The binder covers a mixed surface on bacterial valyl-tRNA synthetase: a loop bearing a phenylalanine, a short strand with acidic residues at either end, and a helix whose nonpolar side chains lie between charged ones.

Target sequence: MDITPLIPEDRQVIDSYGPGRFQIAGITYTGPVLVFPNAVLSWDVAESDDVFSALDPATLGAISAANPAIEVLLLGTGAKTEFVRPSLKASIKQSIGLTPDAMETGAACRTYNILLAEGRRVAAAMMPV

Starting design, a 71-residue minibinder: SRYRRLRREYRELYRRLPPELRPFMRGLIKLLGEIIRYEEAGDEEKAEFYREQFERQLDYFLRAYRAYLRQ

Structure prediction before any mutation:
């Protein structure tokens, strides 16, 4: 019987992830992504060993432009949690108004889904594993 | 150190957790490994970074656990 008297919003829930890819709301994406509650975009960054040492905060511009405004930014660093320098975090905050919470991509996927389910305005910028 | 004891305890807890919570615990165990690695290497800046990530991820795990209990 119908158990959803409230129609679910069309939210971008992360279903799974694997090498080079994500499945989000039933759609497969390859490469780095920006995930919003209502959209998924390609994240225009090169996959390299040192991407987080030279990350250009301008590639995160869509996050600052989001409406309604994003309140939590997760940064998925790939298969392992990568060290993100305090200076880079400060640069990102200066550019887009948010300090990212950096973690391995698997943790970012799980955390994003929790915060989404809580109704938080969360976005995730993620390198694939 | 206390992180080695905690890692051992979390590995035991992992086996008793429901499957949907195990990925969170696996992530915590990995972070404990990084803390231990950098403490032993004398790299306090990185050790502190991983301690901060551990505390944040522990909070997320507890949120997931509470949500699990309410179902």
């Amino acid at each position: 019987m119908d158990i959803t008297p409230l129609i679910p919003e069309d939210r971008q829930v992360i279903d799974s992830y694997g090498p080079g890819r994500f499945q989000i709301a039933g759609i497969t994406y390859t490469g780095p992504v920006l995930v919003f509650p209502n959209a998924v975009l390609s994240w225009d960054v090169a996959e390299s060993d040192d991407v987080f040492s030279a990350l250009d905060p301008a590639t995160l511009g869509a996050i600052s432009a989001a409406n309604p405004a994003i309140e939590v930014l997760l940064l998925g660093t790939g298969a392992k949690t990568e060290f993100v320098r305090p200076s880079l975090k400060a640069s990102i905050k200066q550019s887009i108004g948010l300090t990212p919470d950096a973690m391995e991509t698997g943790a970012a996927c799980r955390t994003y889904n929790i915060l989404l389910a809580e109704g938080r305005r969360v976005a995730a910028a993620m390198m694939p594993v | 150190s206390r992180y080695r004891r905690l890692r051992r305890e979390y590995r035991e807890l992992y086996r008793r957790l429901p499957p949907e919570l195990r990925p969170f615990m696996r992530g915590l165990i990995k972070l404990l490994g990084e803390i231990i690695r950098y403490e032993e290497a004398g790299d306090e800046e990185k050790a502190e970074f991983y301690r901060e990530q551990f505390e944040r991820q522990l909070d997320y795990f507890l949120r997931a656990y509470r949500a699990y209990l309410r179902q």

On the target, the loop spans T81 to R85, the acidic residues are D101 and E104, and the helix presents R110, T111, I114, L115 and E118. The binder meets them with its helices 2 and 3. All structures and outcomes here are computed by a structure prediction model, not measured, and real binding may differ. Each step applies one or two swaps to the current lead, the best binder up to that point, and is compared with it.

## Step 1: K30->R and K46->R

Binder K30, in helix 2, forms a salt bridge with target E104, while K46, in helix 3, rests against target F83. With both swapped to arginine, predicted association with the target improves, and the variant becomes the current lead. Both contacts persist, although R46 sits near the like charge of target R85. The broader guanidinium group may pair or stack better, but neither swap can be credited alone.

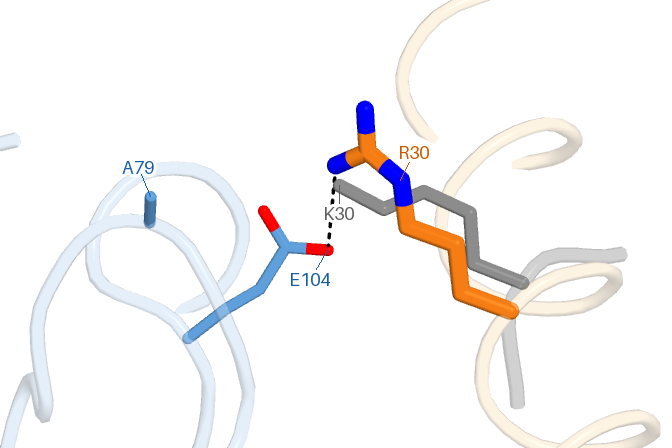
Binder swap K30->R beside target A79 and E104, with the old side chain gray, the new one orange and target residues blue. Throughout, dashed lines are the polar contacts of just the one model drawn; the text goes by what most predictions agree on, which may be fewer bonds.

## Step 2: R46->K and Q53->E

In binder helix 3, R46 contacts target F83, and Q53 only grazes target K89, D101 and A102. Predicted binding with these swaps worsens sharply, and both are dropped. The variant cannot be placed reliably on the target. Lysine at 46 is tolerated in the starting design, so repulsion between E53 and target D101 is a plausible cause, though it is not tested separately.

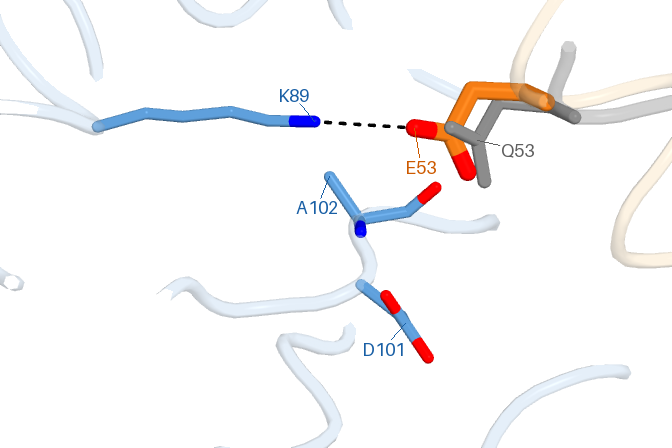
Binder swap Q53->E with target K89, D101 and A102.

## Step 3: Y60->T

Binder Y60, in helix 3, lies against T111 and L115 of the target helix. The computed effect of Y60->T on binding is strongly detrimental, so tyrosine stays. No dependable bound arrangement emerges. Threonine is probably too short to cover the surface that the ring reaches, and it is also less suited to a helix.

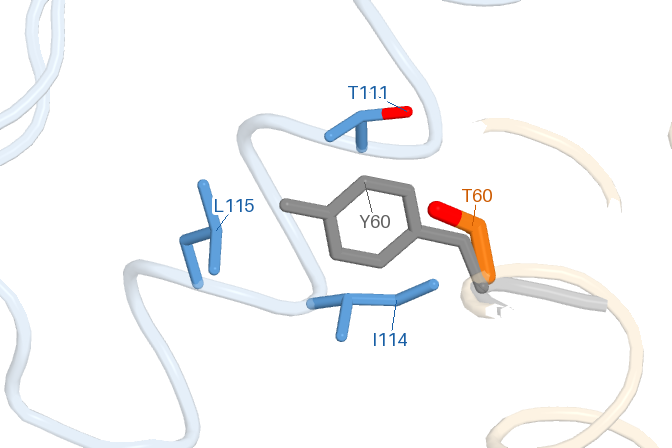
Binder swap Y60->T, overlaid on the earlier pose, with target T111, I114 and L115.

## Step 4: R30->K and R56->N

Binder R30 pairs with target E104, and R56, in helix 3, both lies against target D101 and forms a salt bridge with it. With these swaps, modelled association deteriorates greatly, and neither is kept. The binder shifts; K30 retains its salt bridge, while N56 makes only a hydrogen bond to D101. Losing that charge pair may be costly, although the return to K30 could contribute.

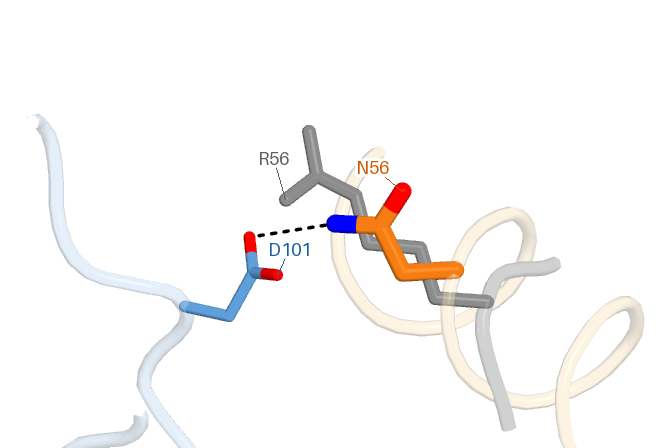
Binder swap R56->N with target D101.

## Step 5: E45->F

Binder E45, in helix 3, sits against F83 of the target loop. Binding with E45->F is predicted to worsen severely, and the current lead stands. The model finds no convincing placement for the variant. An aromatic ring might seem a natural partner for F83, but it may be too bulky here, or the negative charge may matter near target R85.

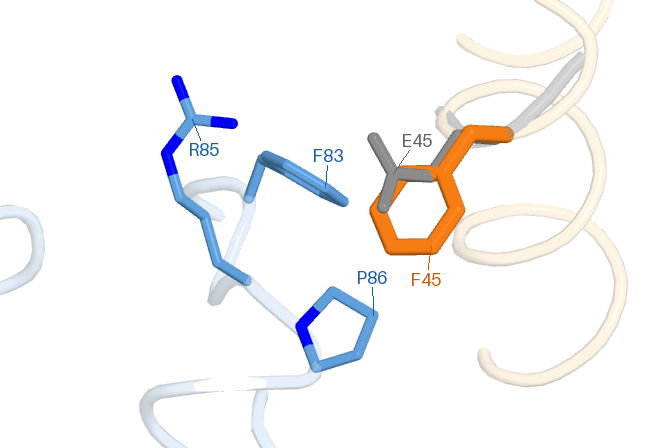
Binder swap E45->F, overlaid on the earlier pose, with target F83, R85 and P86.

## Step 6: F49->Y and Y50->Q

In binder helix 3, F49 nestles among target T81, E82, F83, V84 and A102, while Y50 touches target T81 and hydrogen-bonds to its backbone. The predicted effect of the pair on binding is highly unfavorable, and it is discarded. The binder's position becomes uncertain. A hydroxyl may fit poorly in the snug site at 49, and glutamine may not replace the ring at 50; the two effects cannot be separated.

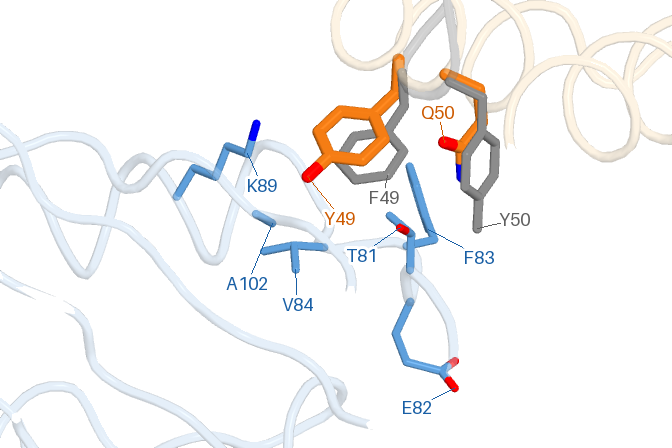
Binder swaps F49->Y and Y50->Q, overlaid on the earlier pose, with target T81 to V84, K89 and A102.

## Step 7: F24->W

Binder F24, in helix 2, leans on target R110 and I114. With F24->W, predicted association improves greatly, making this the current lead. W24 touches the same residues, while binder R56 loses its close packing against target D101. The larger indole ring probably covers the isoleucine and the long arginine side chain more fully.

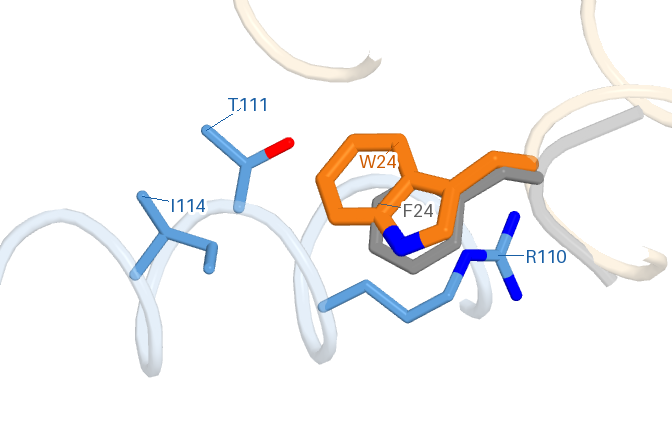
Binder swap F24->W with target R110, T111 and I114.

## Step 8: E45->Y

Binder E45, still against target F83, now becomes tyrosine. Computed binding with this swap worsens sharply, so glutamate remains. Y45 finds no stable contact, and the binder moves. Binder L31 loses target T81, R46 loses target F83, and Y50 loses a hydrogen bond to the F83 backbone. Together with step 5, this suggests that an aromatic ring in place of the acid unsettles the fit around the loop.

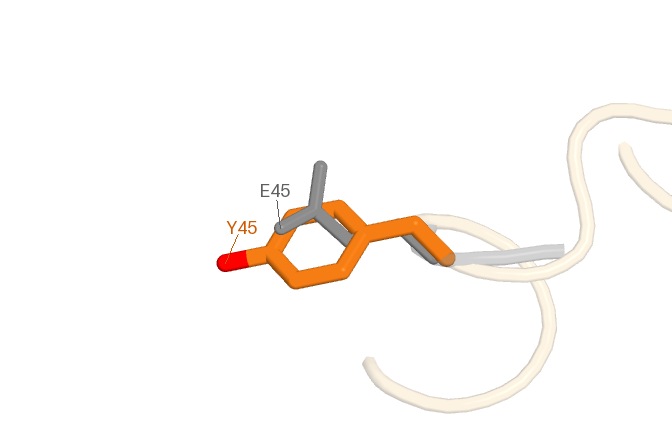
Binder swap E45->Y, with the old binder overlaid on the new pose and no target residue near enough to draw.

## Step 9: L31->D

Binder L31, in helix 2, rests on T81 of the target loop. The expected effect of L31->D on binding is detrimental, and leucine is retained. D31 makes no lasting target contact, and binder Y50 loses its hydrogen bond to the target F83 backbone. New packing of binder E45 against target P86, and of R56 against target D101, apparently does not compensate. Aspartate is likely too short and polar for this site.

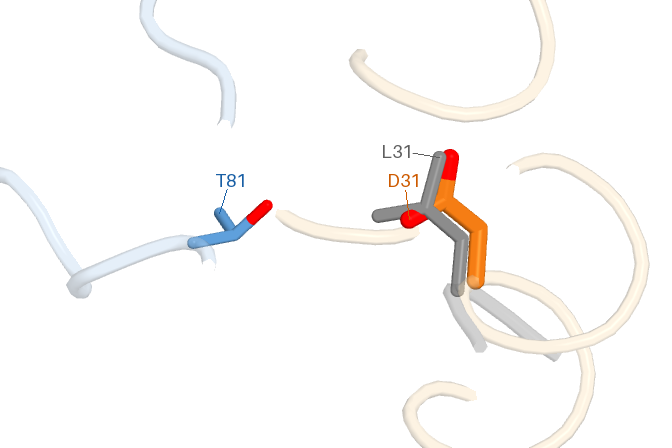
Binder swap L31->D with target T81.

## Step 10: L31->E

The same binder leucine, in contact with target T81, is swapped for the longer acid. With L31->E, modelled association deteriorates, leaving the current lead unchanged. E31 hydrogen-bonds to T81; elsewhere, binder R46 nears target R85 and R56 settles against target D101. The results for both acids suggest that nonpolar contact is worth more here than a hydrogen bond from a charged group, which must shed water.

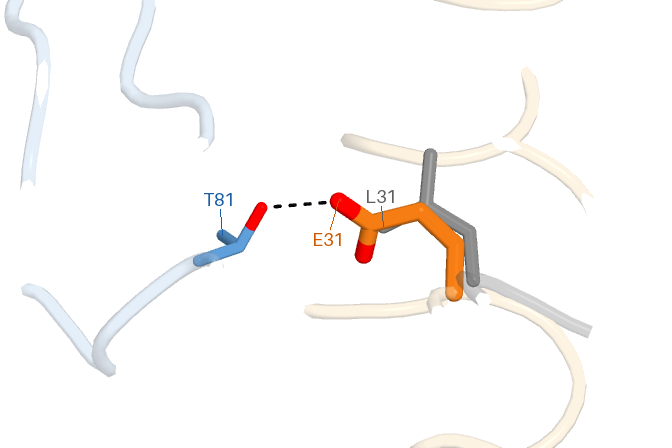
Binder swap L31->E with target T81.

## Step 11: Q53->V

Binder Q53, in helix 3, makes only glancing contact with target K89, D101 and A102. Predicted binding with Q53->V improves, and the variant takes over as the current lead. V53 fits against target T81, binder R56 regains its packing with target D101, and R46 lies near target R85 again. A compact nonpolar side chain probably extends the patch that binder L31, F49 and Y50 form around T81.

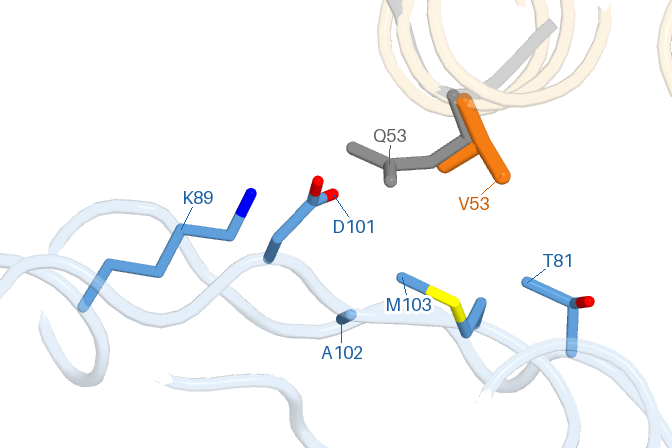
Binder swap Q53->V with target T81, K89 and D101 to M103.

## Step 12: E45->D and R46->Y

Binder E45 and R46 both touch target F83, with R46 also close to the positive charge of target R85. The computed effect of the pair on binding is about neutral, and it is not carried forward. Y46 keeps the F83 contact without the like charge, whereas D45 scarcely reaches the ring. Either both swaps matter little or their effects cancel.

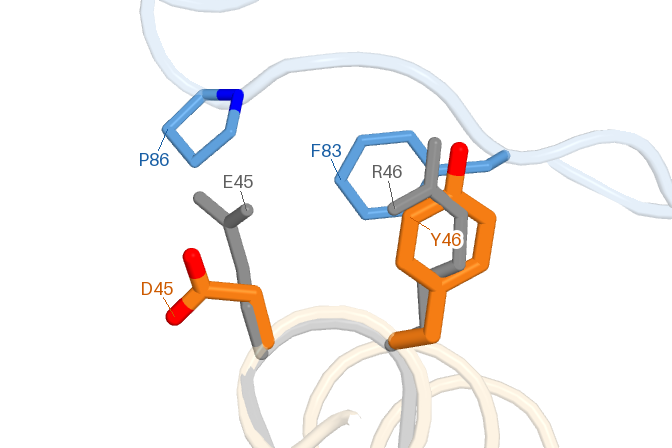
Binder swaps R46->Y and E45->D with target F83 and P86.

## Step 13: R63->E

Binder R63, in helix 3, forms a salt bridge with target E118 but also lies near target R120. With the charge reversed, predicted association seems to hold, and the current lead keeps arginine. E63 now faces the like charge of E118. Binder Y60 gains a hydrogen bond to target D101, and R56 is no longer close to target K89. With both charges nearby on the target, position 63 may have little preference for either sign.

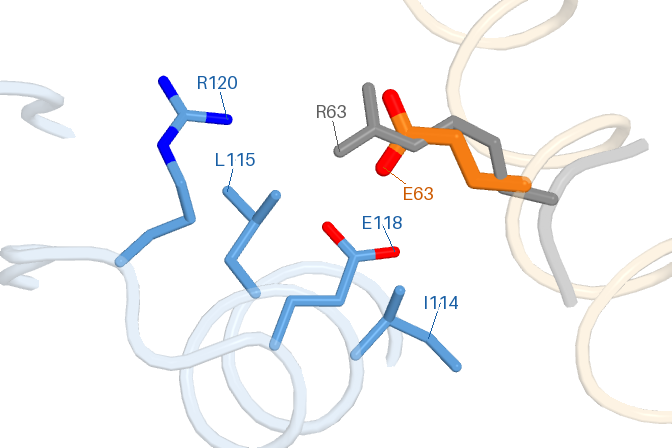
Binder swap R63->E with target I114, L115, E118 and R120.

## Step 14: P23->Y

Binder P23, in helix 2, sits against target R110. Binding with P23->Y is expected to worsen, so proline stays. Despite its size, Y23 hardly meets R110. The compact proline ring may offer a close fit, or a backbone shape, that tyrosine cannot reproduce.

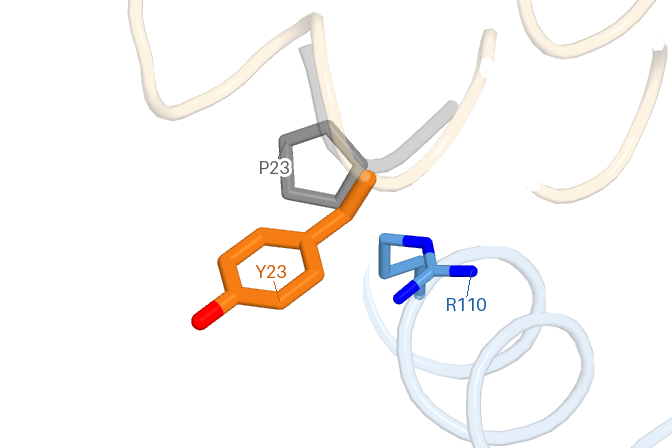
Binder swap P23->Y with target R110.

## Step 15: E45->D

Binder E45, which contacts target F83, is shortened with R46 left in place. The predicted effect on binding is essentially neutral, and the swap is not adopted. D45 only brushes F83, so the acidic character or modest size of this residue probably matters more than its packing. The result also implies that R46->Y has little effect in step 12.

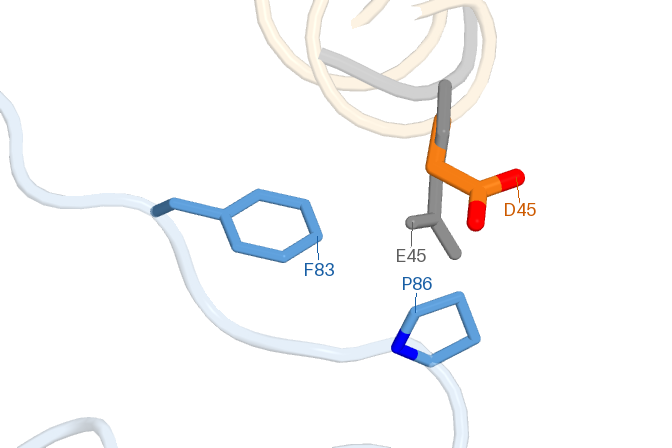
Binder swap E45->D with target F83 and P86.

## Step 16: G27->K and V53->Y

Binder G27, in helix 2, lies just within reach of target E104, and V53 contacts target T81. With both enlarged, computed association deteriorates severely, and neither swap is kept. No trustworthy complex is obtained, so contacts cannot explain the loss. Lysine could in principle pair with E104, but either larger side chain may crowd the interface.

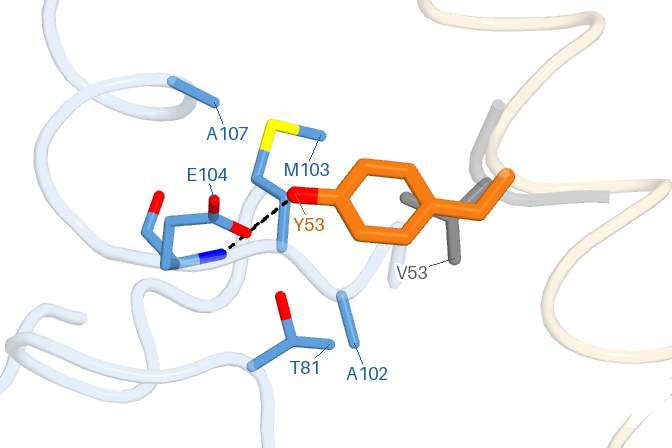
Binder swap V53->Y with target T81, A102 to E104 and A107.

## Step 17: F49->K and Y50->N

Binder F49 lies against target T81 to V84 and A102, and Y50 engages target T81 through packing and a backbone hydrogen bond. Predicted binding with these swaps worsens greatly, and the current lead stands. The model cannot settle on a bound position. As in step 6, making this pair more polar probably undermines its fit against the loop, though the share of each swap is unknown.

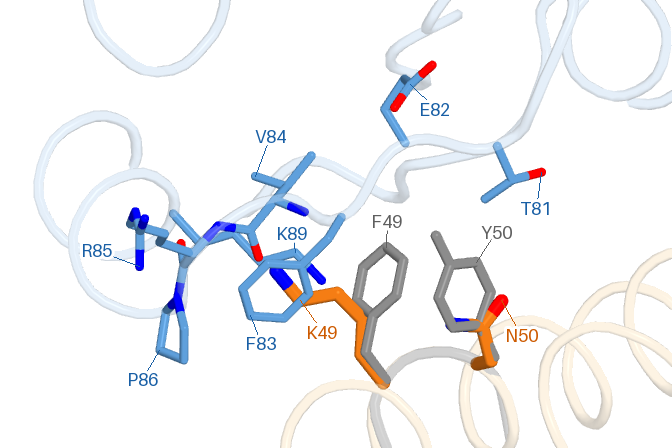
Binder swaps F49->K and Y50->N, overlaid on the earlier pose, with target T81 to P86 and K89.

## The final design and what the predictions favor

The best design overall carries F24->W, K30->R, K46->R and Q53->V. Its predicted binding is far better than that of the starting design, and its interface is modelled with confidence.

Final sequence: SRYRRLRREYRELYRRLPPELRPWMRGLIRLLGEIIRYEEAGDEERAEFYREVFERQLDYFLRAYRAYLRQ

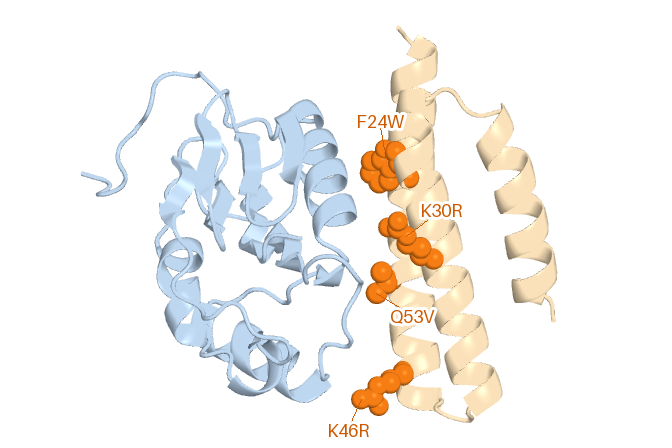
The whole final complex, with the target pale blue, the binder pale orange and side chains that differ from the start as orange spheres.

Around target T81 and F83, the predictions favor a largely nonpolar binder patch: leucine at 31, the aromatic pair F49 and Y50, and a compact valine at 53. Against the target helix they favor large rings, with binder W24 on R110 and I114 and binder Y60 on T111 and L115, along with proline at 23. Binder arginines at 30 and 56 complement target E104 and D101, although neither is tested alone. Binder position 45 suits either acid, 46 appears to accept arginine or tyrosine, and 63 tolerates either charge.

The predictions argue against aromatic rings at binder positions 23 and 45, acids at 31, and a short side chain such as threonine at 60. On the less direct evidence of paired swaps, they also disfavor more polar residues at 49 and 50, an acid at 53, added bulk at 27 and 53, and loss of the positive charge at 56.